Mutating a nanobody against a Roadblock/LAMTOR2 domain protein

The target is a Roadblock/LAMTOR2 domain-containing protein from a Patescibacteria bacterium: MNQEAKEKKEKFQKIILSIITELIEPKKICVIVLANGRYVGIKTTEKDEEKLLKDGLFNNIKKTIVDISNKIYGKGTVTINLRGTF

Starting nanobody, numbered sequentially along the chain: QVQLVESGGGSAQPGGSLRLSCAVSGSISSILALGWFRQAPGKQRELVARIFSIGGRPNYADSVKGRFTISRDNGWNTVYLQSNSLKPEDSAVYYCNVRLYDYPTFELYYYWGQGTQVTVSS

Predicted starting complex, target first:
């Protein structure tokens, strides 16, 4: 992975973390971006995962993540998963 | 690059109302959140209300829930705080805040206004 790709990945991860942190203030969170922005994995605590899934919040977060991925990496399919809990 | 100008502060009687406004100008194409914070003398700045561009319910501090309402215009150029049933405890400097990312660089920024004083008579 070249330096430009690493910077894109890190910036994307930071934006996703910022969104989630402001919305639910998680106690522990990990965001992983793979496949040149086509995969986003999110892992948090069981309680914080419940907050994400409440009132359709995670669906709105996914739509926003897809939009940002398309801006950074170009249009494409993006997979966004909860990767279990801490 | 982004400027925030608060207005609508001033003095009120207990039980009264004030409507705070914050004009957001500059490069604002990628707003994530708009909010109001406040700081009373000798206290830390605290969240009052925040609205998110991604949707969901606005976030309110427990102390203002049911009394204050945050809103914004369709273009995200102005955020408002309708502050009803004011108490002396609401006296503080109120700051507008925006969180955004810059589109070409994707850097995250926080911008703060200079603040507007709200004083509720005891």
């Amino acid at each position: 992975m070249n330096q430009e790709a690493k910077e894109k990945k890190e910036k994307f991860q930071k934006i996703i973390l910022s969104i989630i942190t402001e919305l639910i203030e998680p106690k522990k969170i990990c965001v992983i971006v793979l496949a040149n922005g086509r995969y986003v994995g999110i892992k948090t605590t069981e309680k914080d995962e419940e907050k994400l899934l409440k009132d359709g919040l995670f669906n709105n977060i996914k739509k926003t993540i897809v939009d940002i991925s398309n801006k950074i990496y170009g249009k494409g399919t993006v997979t966004i998963n909860l990767r279990g809990t801490f | 690059q982004v400027q925030l100008v608060e207005s609508g502060g001033g003095s009120a009687q207990p039980g009264g109302s004030l409507r705070l406004s914050c004009a957001v100008s500059g490069s604002i194409s990628s707003i994530l959140a708009l909010g109001w914070f406040r700081q009373a003398p000798g206290k830390q700045r605290e969240l009052v209300a925040r609205i998110f561009s991604i949707g969901g319910r606005p976030n309110y501090a427990d102390s203002v829930k049911g009394r204050f309402t945050i809103s914004r215009d369709n273009g995200w150029n102005t955020v408002y705080l309708q502050s009803n049933s004011l108490k002396p405890e609401d006296s503080a400097v109120y700051y507008c805040n925006v969180r955004l990312y810059d589109y070409p660089t994707f850097e995250l920024y926080y911008y703060w206004g200079q603040g507007t004083q709200v004083t509720v008579s005891s």

Every structure and binding outcome here is predicted by computation, and none is measured.

Design 1. The binder mutations are I54P and Y103W. In CDR2, I54 sits against the target's L23, I61 and T64 and hydrogen-bonds to N60 through its backbone, while Y103 in CDR3 leans on target K71. The pair weakens predicted affinity, so the start remains the running best. No reliable pose emerges. Proline may distort the loop, or tryptophan may be too bulky.

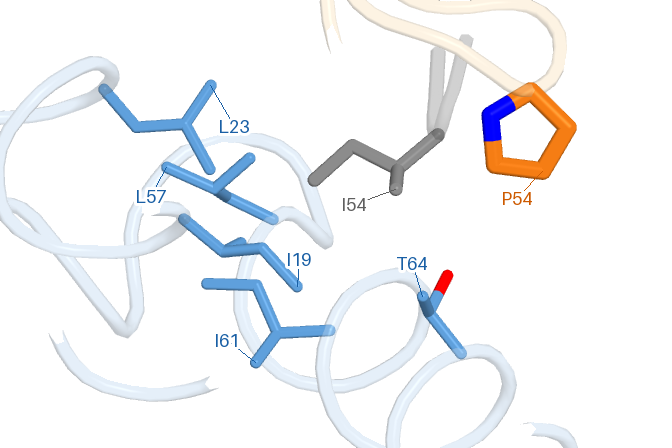
I54P overlaid on the earlier pose near target L23, I61 and T64, with the old side chain gray, the new one orange and target residues blue. Only one of the repeated predictions is pictured each time, with dashes for its possible hydrogen bonds; the text counts only contacts that most of the models share.

Design 2. Next come A33Y and Y101R. A33 in CDR1 only grazes target E22, whereas Y101 in CDR3 covers target I15 and I68 and hydrogen-bonds to K71. In this variant, the binder's predicted hold is weaker, and its placement is uncertain. Arginine plausibly suits a greasy patch beside a lysine poorly, though the much larger residue at 33 could also interfere.

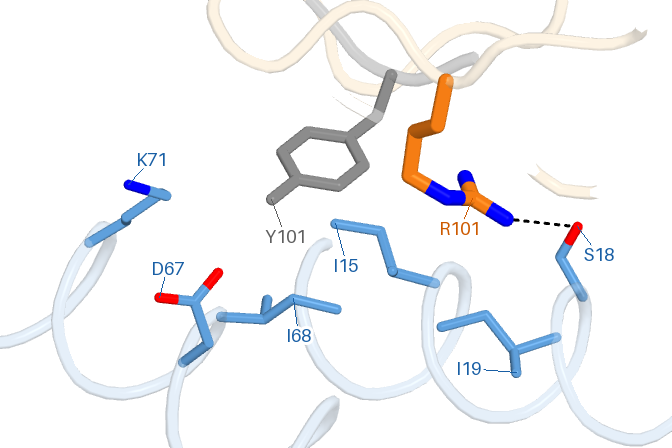
Y101R with target I15, I68 and K71.

Design 3. I54V alone shortens the side chain that meets target L23, I61 and T64. Set against the running best, this variant is a stronger predicted binder, and it takes over. V54 keeps L23 and T64, but the I61 contact and N60 hydrogen bond drop out, as does binder R50's hydrogen bond to the target's E22 backbone. Those losses don't explain a gain, though a smaller branched residue may seat more easily.

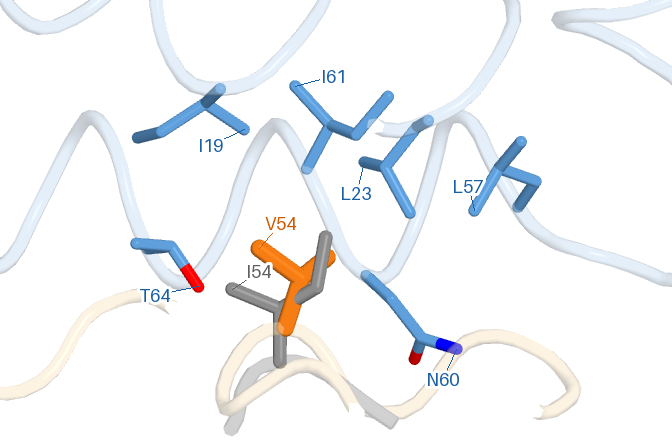
I54V with target L23, N60, I61 and T64.

Design 4. This one combines G55L and L108M. G55 in CDR2 brushes target N60, and L108 in CDR3 lies along the helix carrying target K14, I15 and S18. The prediction: a much worse binder, with no dependable pose. The loop may need glycine's flexibility, or the helix may favor leucine's shape.

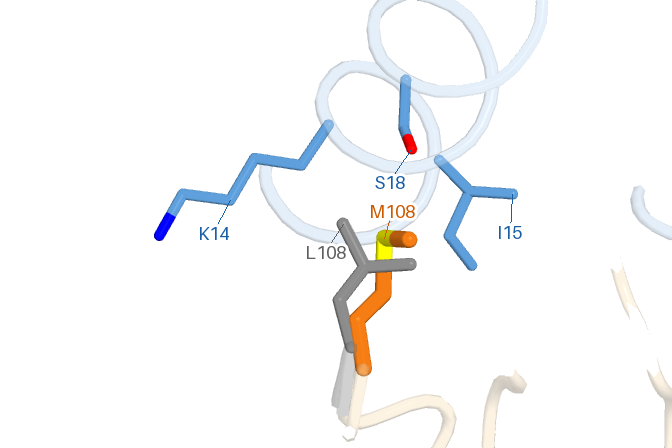
L108M with target K14, I15 and S18.

Design 5. L32N changes a CDR1 leucine that rests on target I19. When it is introduced into the running best, predicted binding is weakened. The nanobody adopts a different pose, with N32 hydrogen-bonding to target T21. A polar amide is probably a poor partner for I19, and the new bond apparently doesn't compensate.

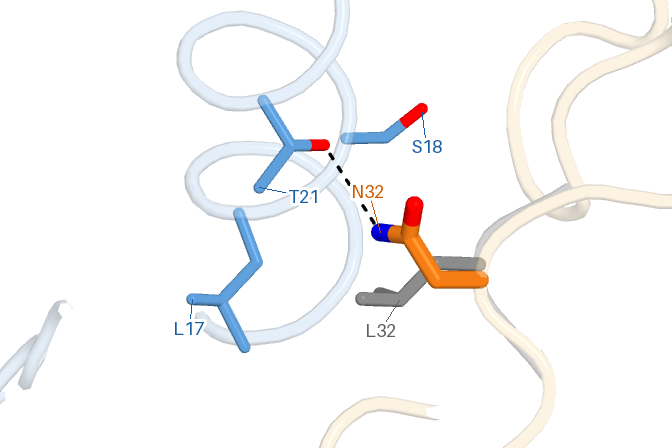
L32N with target L17, S18 and T21, the old binder overlaid on the new pose.

Design 6. Y103K and Y110H replace CDR3 tyrosines, the first against target K71 and the second only skimming target E22. Together they sharply weaken predicted affinity, and no pose is trustworthy. Putting a lysine beside K71 could cause charge repulsion, although the histidine's share is unknown.

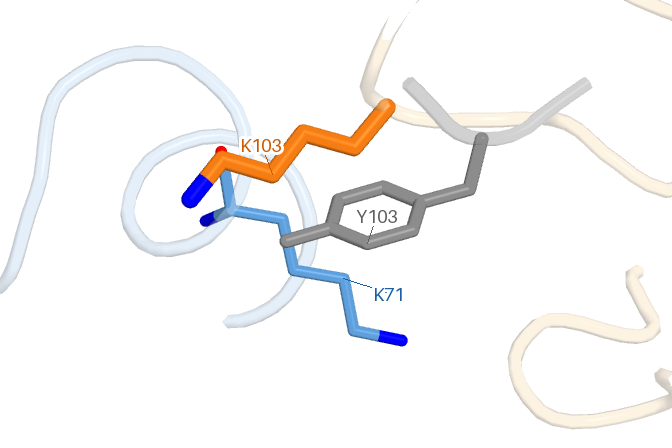
Y103K with target K71.

Design 7. R57H and E107L each alter a salt bridge partner: R57 in CDR2 pairs with target D55, and E107 in CDR3 with target K11. In this variant, the modelled hold on the target is far weaker, with no settled binding position. Leucine is uncharged and histidine mostly so, making lost charge pairing a likely cause at either site.

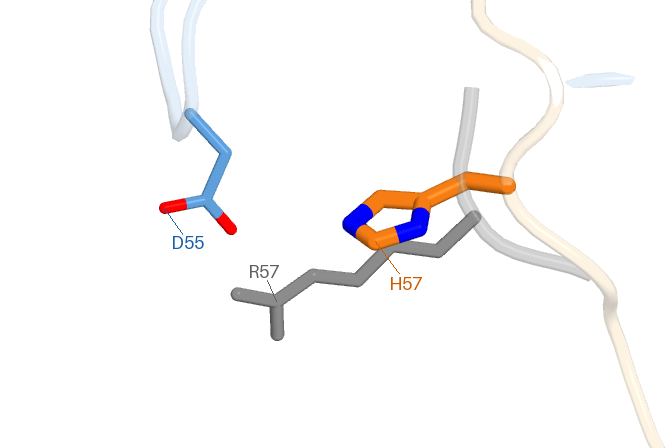
R57H near target D55, overlaid on the earlier pose.

Design 8. Here R57T accompanies F106E. R57 pairs with target D55, and F106 in CDR3 nestles among target K11, I15, K71 and I72. Against the running best, this is predicted to be a much weaker binder, and it can't be placed reliably. Despite the nearby lysines, glutamate probably pays a price for sitting against isoleucines. Threonine also gives up the charge at 57.

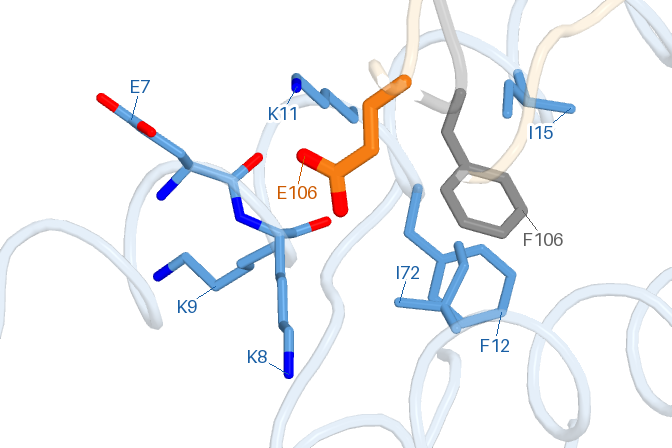
F106E near target K11, I15 and I72, overlaid on the earlier pose.

Design 9. L32W and F52Y enlarge the CDR1 residue on target I19 and add a hydroxyl to the CDR2 ring on target E22 and L23. The prediction: essentially no change in binding, so design 3 stays the running best.

The pose shifts. W32 reaches target I19, L23 and T64, and Y52 meets L23 and N60. Binder R50 picks up L23, while V54 leaves it and gains target K63 and D67. The hydrogen bonds from binder R99 to S18 and binder T105 to K11 disappear, so gains and losses may cancel.

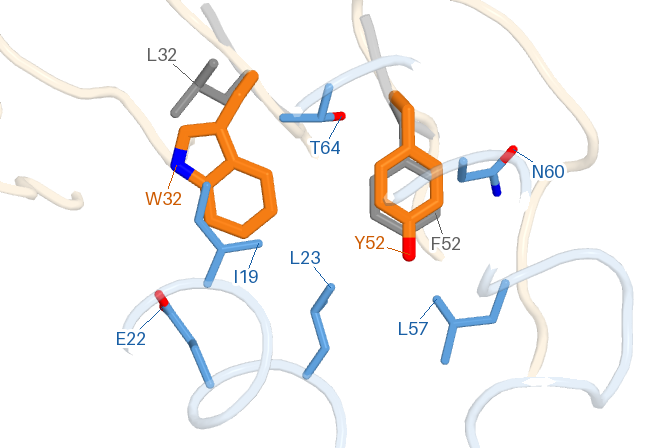
L32W and F52Y with target I19, L23, N60 and T64, the old binder overlaid on the new pose.

Design 10. T105P changes a CDR3 residue whose backbone hydrogen-bonds to target K11. When it enters the running best, predicted binding is greatly weakened, and no credible pose remains. Proline restricts the backbone and lacks an amide hydrogen, so it may disrupt the loop shape that presents this stretch to K11.

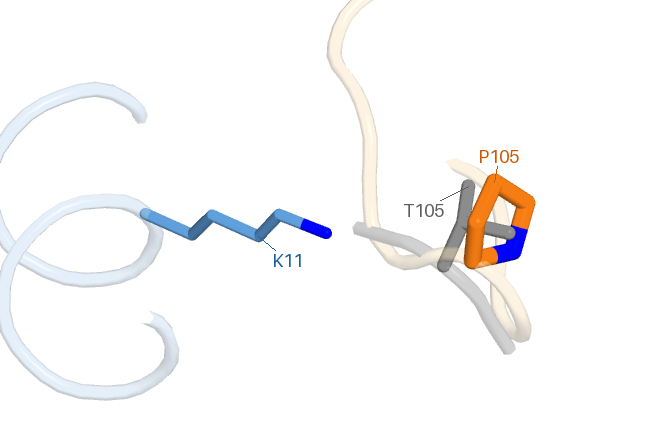
T105P with target K11.

Design 11. T105H and F106Y change that same backbone-bonded residue and its neighbor, the ring amid target K11, I15, K71 and I72. The pair greatly lowers predicted affinity and leaves the pose unresolved. Tyrosine's hydroxyl may fit badly among the isoleucines, or histidine may unsettle the loop.

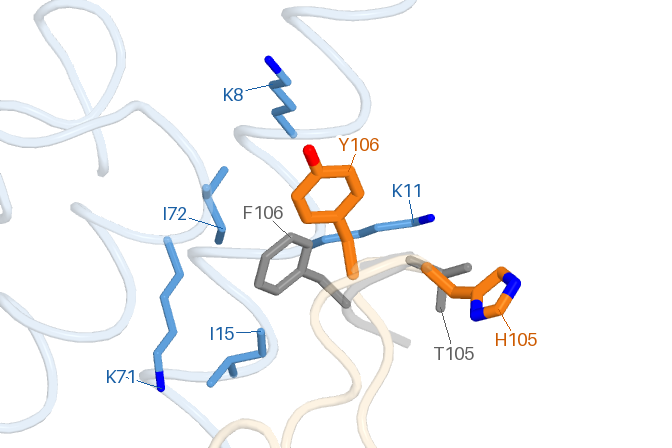
T105H and F106Y with target K11, I15, K71 and I72.

Design 12. The mutations are G56R and F106L. G56 in CDR2 makes only glancing contact with target L57 and N60, and F106 occupies the site around target I15 and I72. In this variant, the predicted hold is stronger, and both mutations join the running best.

R56 lies against target L23 and L57 and hydrogen-bonds to the L23 backbone. L106 keeps K11, I15 and I72, trading K71 for K8. Binder G55 gains a backbone hydrogen bond to N60, while binder Y101 loses its bond to K71. Arginine's long stem may usefully cover the leucines, and L106 may fit more snugly, but neither mutation can be credited alone.

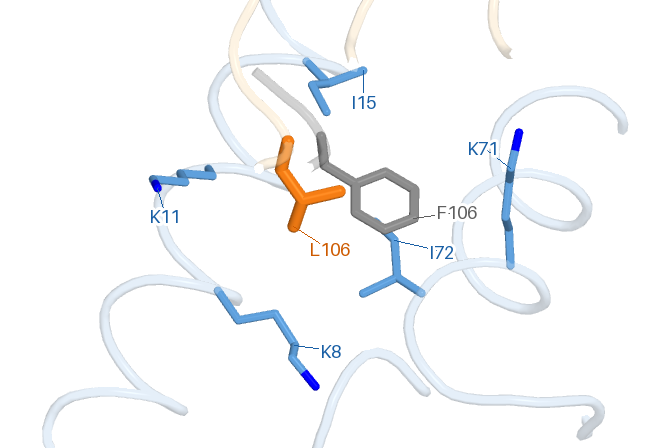
F106L with target K8, K11, I15, K71 and I72.

Design 13. L32N returns alongside Y103F, changing the residues on target I19 and K71, respectively. Compared with the new running best, this is a far weaker predicted binder, with no convincing pose. L32N was unfavorable by itself in design 5, so losing the hydrophobic contact with I19 is the likelier cause.

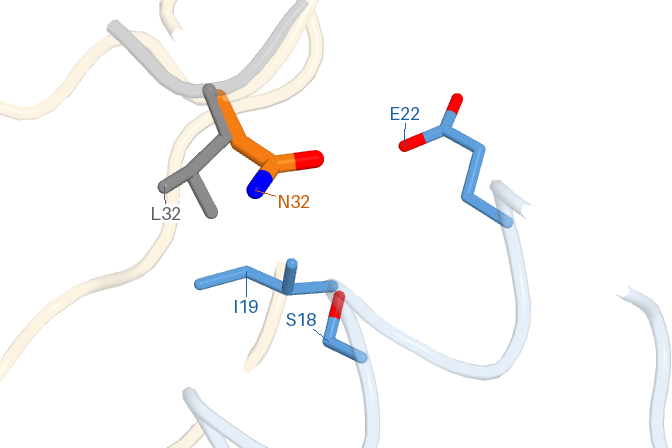
L32N near target S18, I19 and E22, overlaid on the earlier pose.

Design 14. L108M now appears alone, replacing the leucine on target K14, I15 and S18. The prediction: a much worse binder. M108 touches the same residues, so the contacts don't account for the drop. Branched leucine may fit this helix surface better than the longer, more flexible methionine.

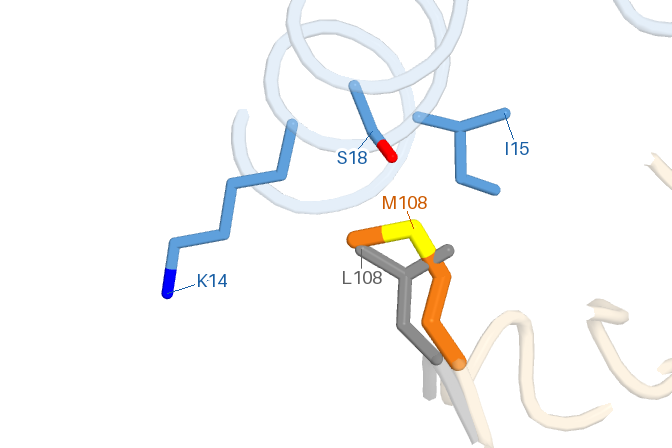
L108M against target K14, I15 and S18.

Design 15. This design pairs Y101I with L106F. Y101 covers target I15 and I68, and L106 contacts target K8, K11, I15 and I72. When both are introduced, predicted binding is greatly weakened.

I101 retains its partners, but F106 keeps only K11 and I72. Binder S30 loses a hydrogen bond to target K71, and binder L108 loses touch with S18. A smaller residue at 101 and a larger one at 106 may together seat CDR3 less well.

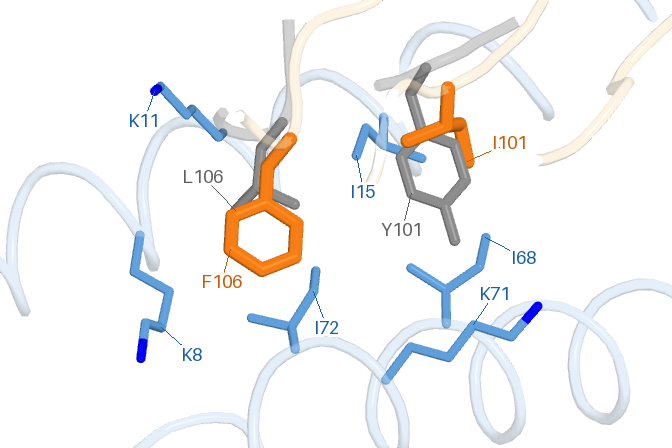
Y101I and L106F with target K11, I15, I68 and I72.

Design 16. Y103F and Y110D remove the hydroxyl from the ring on target K71 and put an acid at a position that now has no consistent target contact. The pair improves predicted affinity and is carried into the running best. F103 still leans on K71, and D110 has no lasting partner, so the contacts offer no explanation. Extra negative charge might suit this lysine-rich target, but neither mutation is isolated.

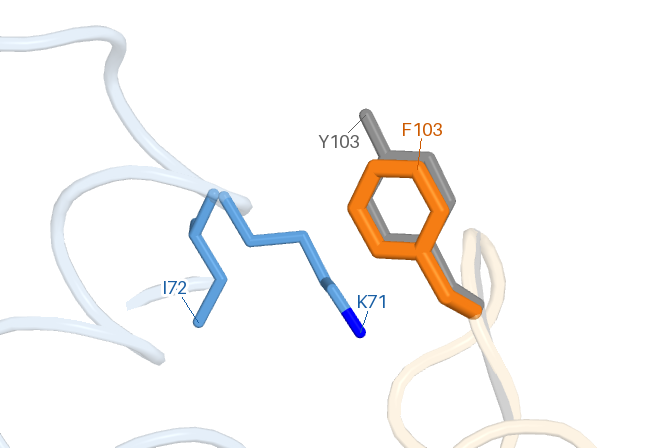
Y103F with target K71 and I72.

Design 17. L32N and L106F replace the leucine on target I19 and the one among target K8, K11, I15 and I72. In this variant, the predicted hold is far weaker, and the pose is uncertain. Asparagine at 32 is again a suspect, which leaves phenylalanine's contribution unclear.

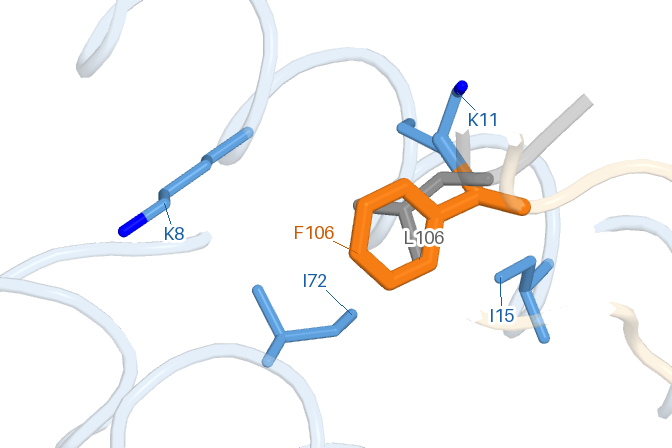
L106F with target K8, K11, I15 and I72.

Design 18. G55L is combined with L106F. G55 now hydrogen-bonds to target N60 through its backbone, and L106 sits by target K8, K11, I15 and I72. Set against the running best, the variant is a much weaker predicted binder.

L55 loses the N60 bond and takes over target L23 and L57, which binder R56 no longer lies against. F106 trades K8 for K71, and binder F103 loses K71. Binder R50 gains a salt bridge to E22 and Y101 a hydrogen bond to K71, evidently without compensating. The new side chains may be displacing useful neighbors.

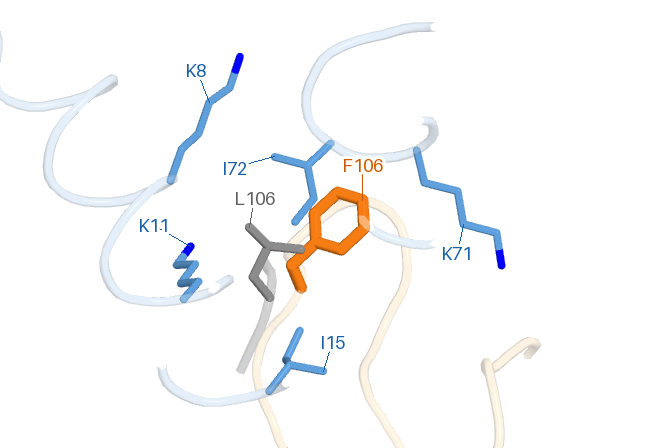
L106F with target K8, K11, I15, K71 and I72.

Design 19. L106F and L108M change CDR3 leucines that share target I15, with L106 also reaching K8, K11 and I72, and L108 reaching K14 and S18. The prediction: a far worse binder, lacking a reliable pose. L108M alone was very costly in design 14 and could be enough to explain this.

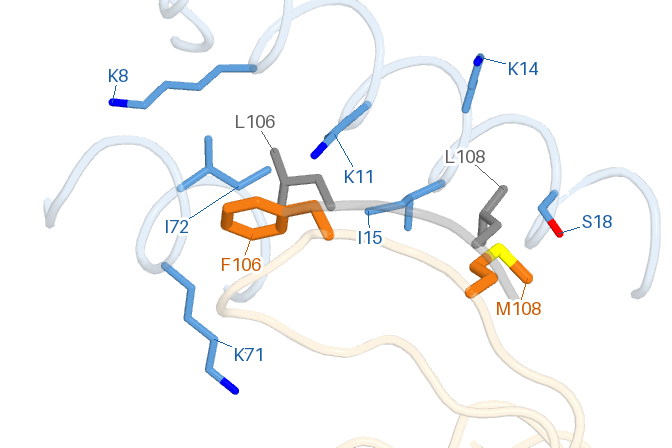
L106F and L108M with target K11, K14, I15, S18 and I72.

The overall best is design 16, carrying I54V, G56R, Y103F, F106L and Y110D. It is predicted to bind far better than the start, with moderate confidence in the modelled interface.

Its sequence: QVQLVESGGGSAQPGGSLRLSCAVSGSISSILALGWFRQAPGKQRELVARIFSVGRRPNYADSVKGRFTISRDNGWNTVYLQSNSLKPEDSAVYYCNVRLYDFPTLELYDYWGQGTQVTVSS

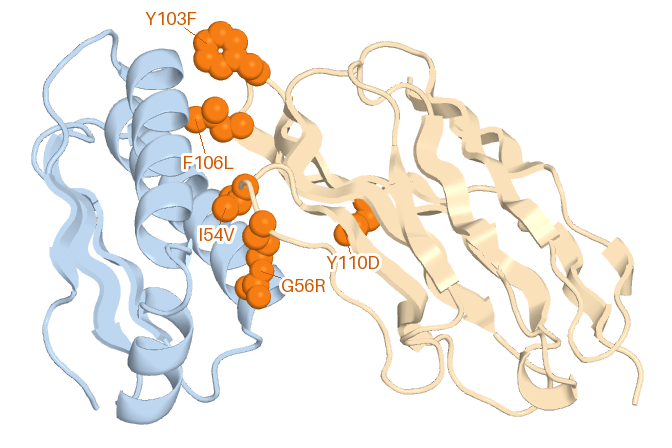
The final complex, with the target pale blue, the binder pale orange and the side chains that differ from the start as orange spheres.

For this helical target surface, the predictions favor hydrophobic cover edged with polar contacts. In CDR3, that means leucine at 108 on target K14, I15 and S18, tyrosine at 101 on I15 and I68, and phenylalanine at 103 against K71. Leucine looks preferable at 106, by I15 and I72, although every return to phenylalanine came with another suspect mutation.

In CDR1 and CDR2, the favored arrangement has a hydrophobic residue at 32 on target I19, an aromatic at 52 by L23, and compact valine at 54 among L23, I61 and T64. Glycine at 55 bonds to N60, beside arginine at 56 across L23 and L57.

The best model's polar contacts also run from binder R99 to target S18 and E22, from E107 and the T105 backbone to K11, and from S30 to K71. Their individual worth is untested.

The clearest things to avoid are asparagine at 32, proline at 105 and methionine at 108, each unfavorable alone. Charges at 101, 103 or 106, leucine at 55, proline at 54 and replacing R57 or E107 also fare poorly in the predictions, but only appear in paired mutations.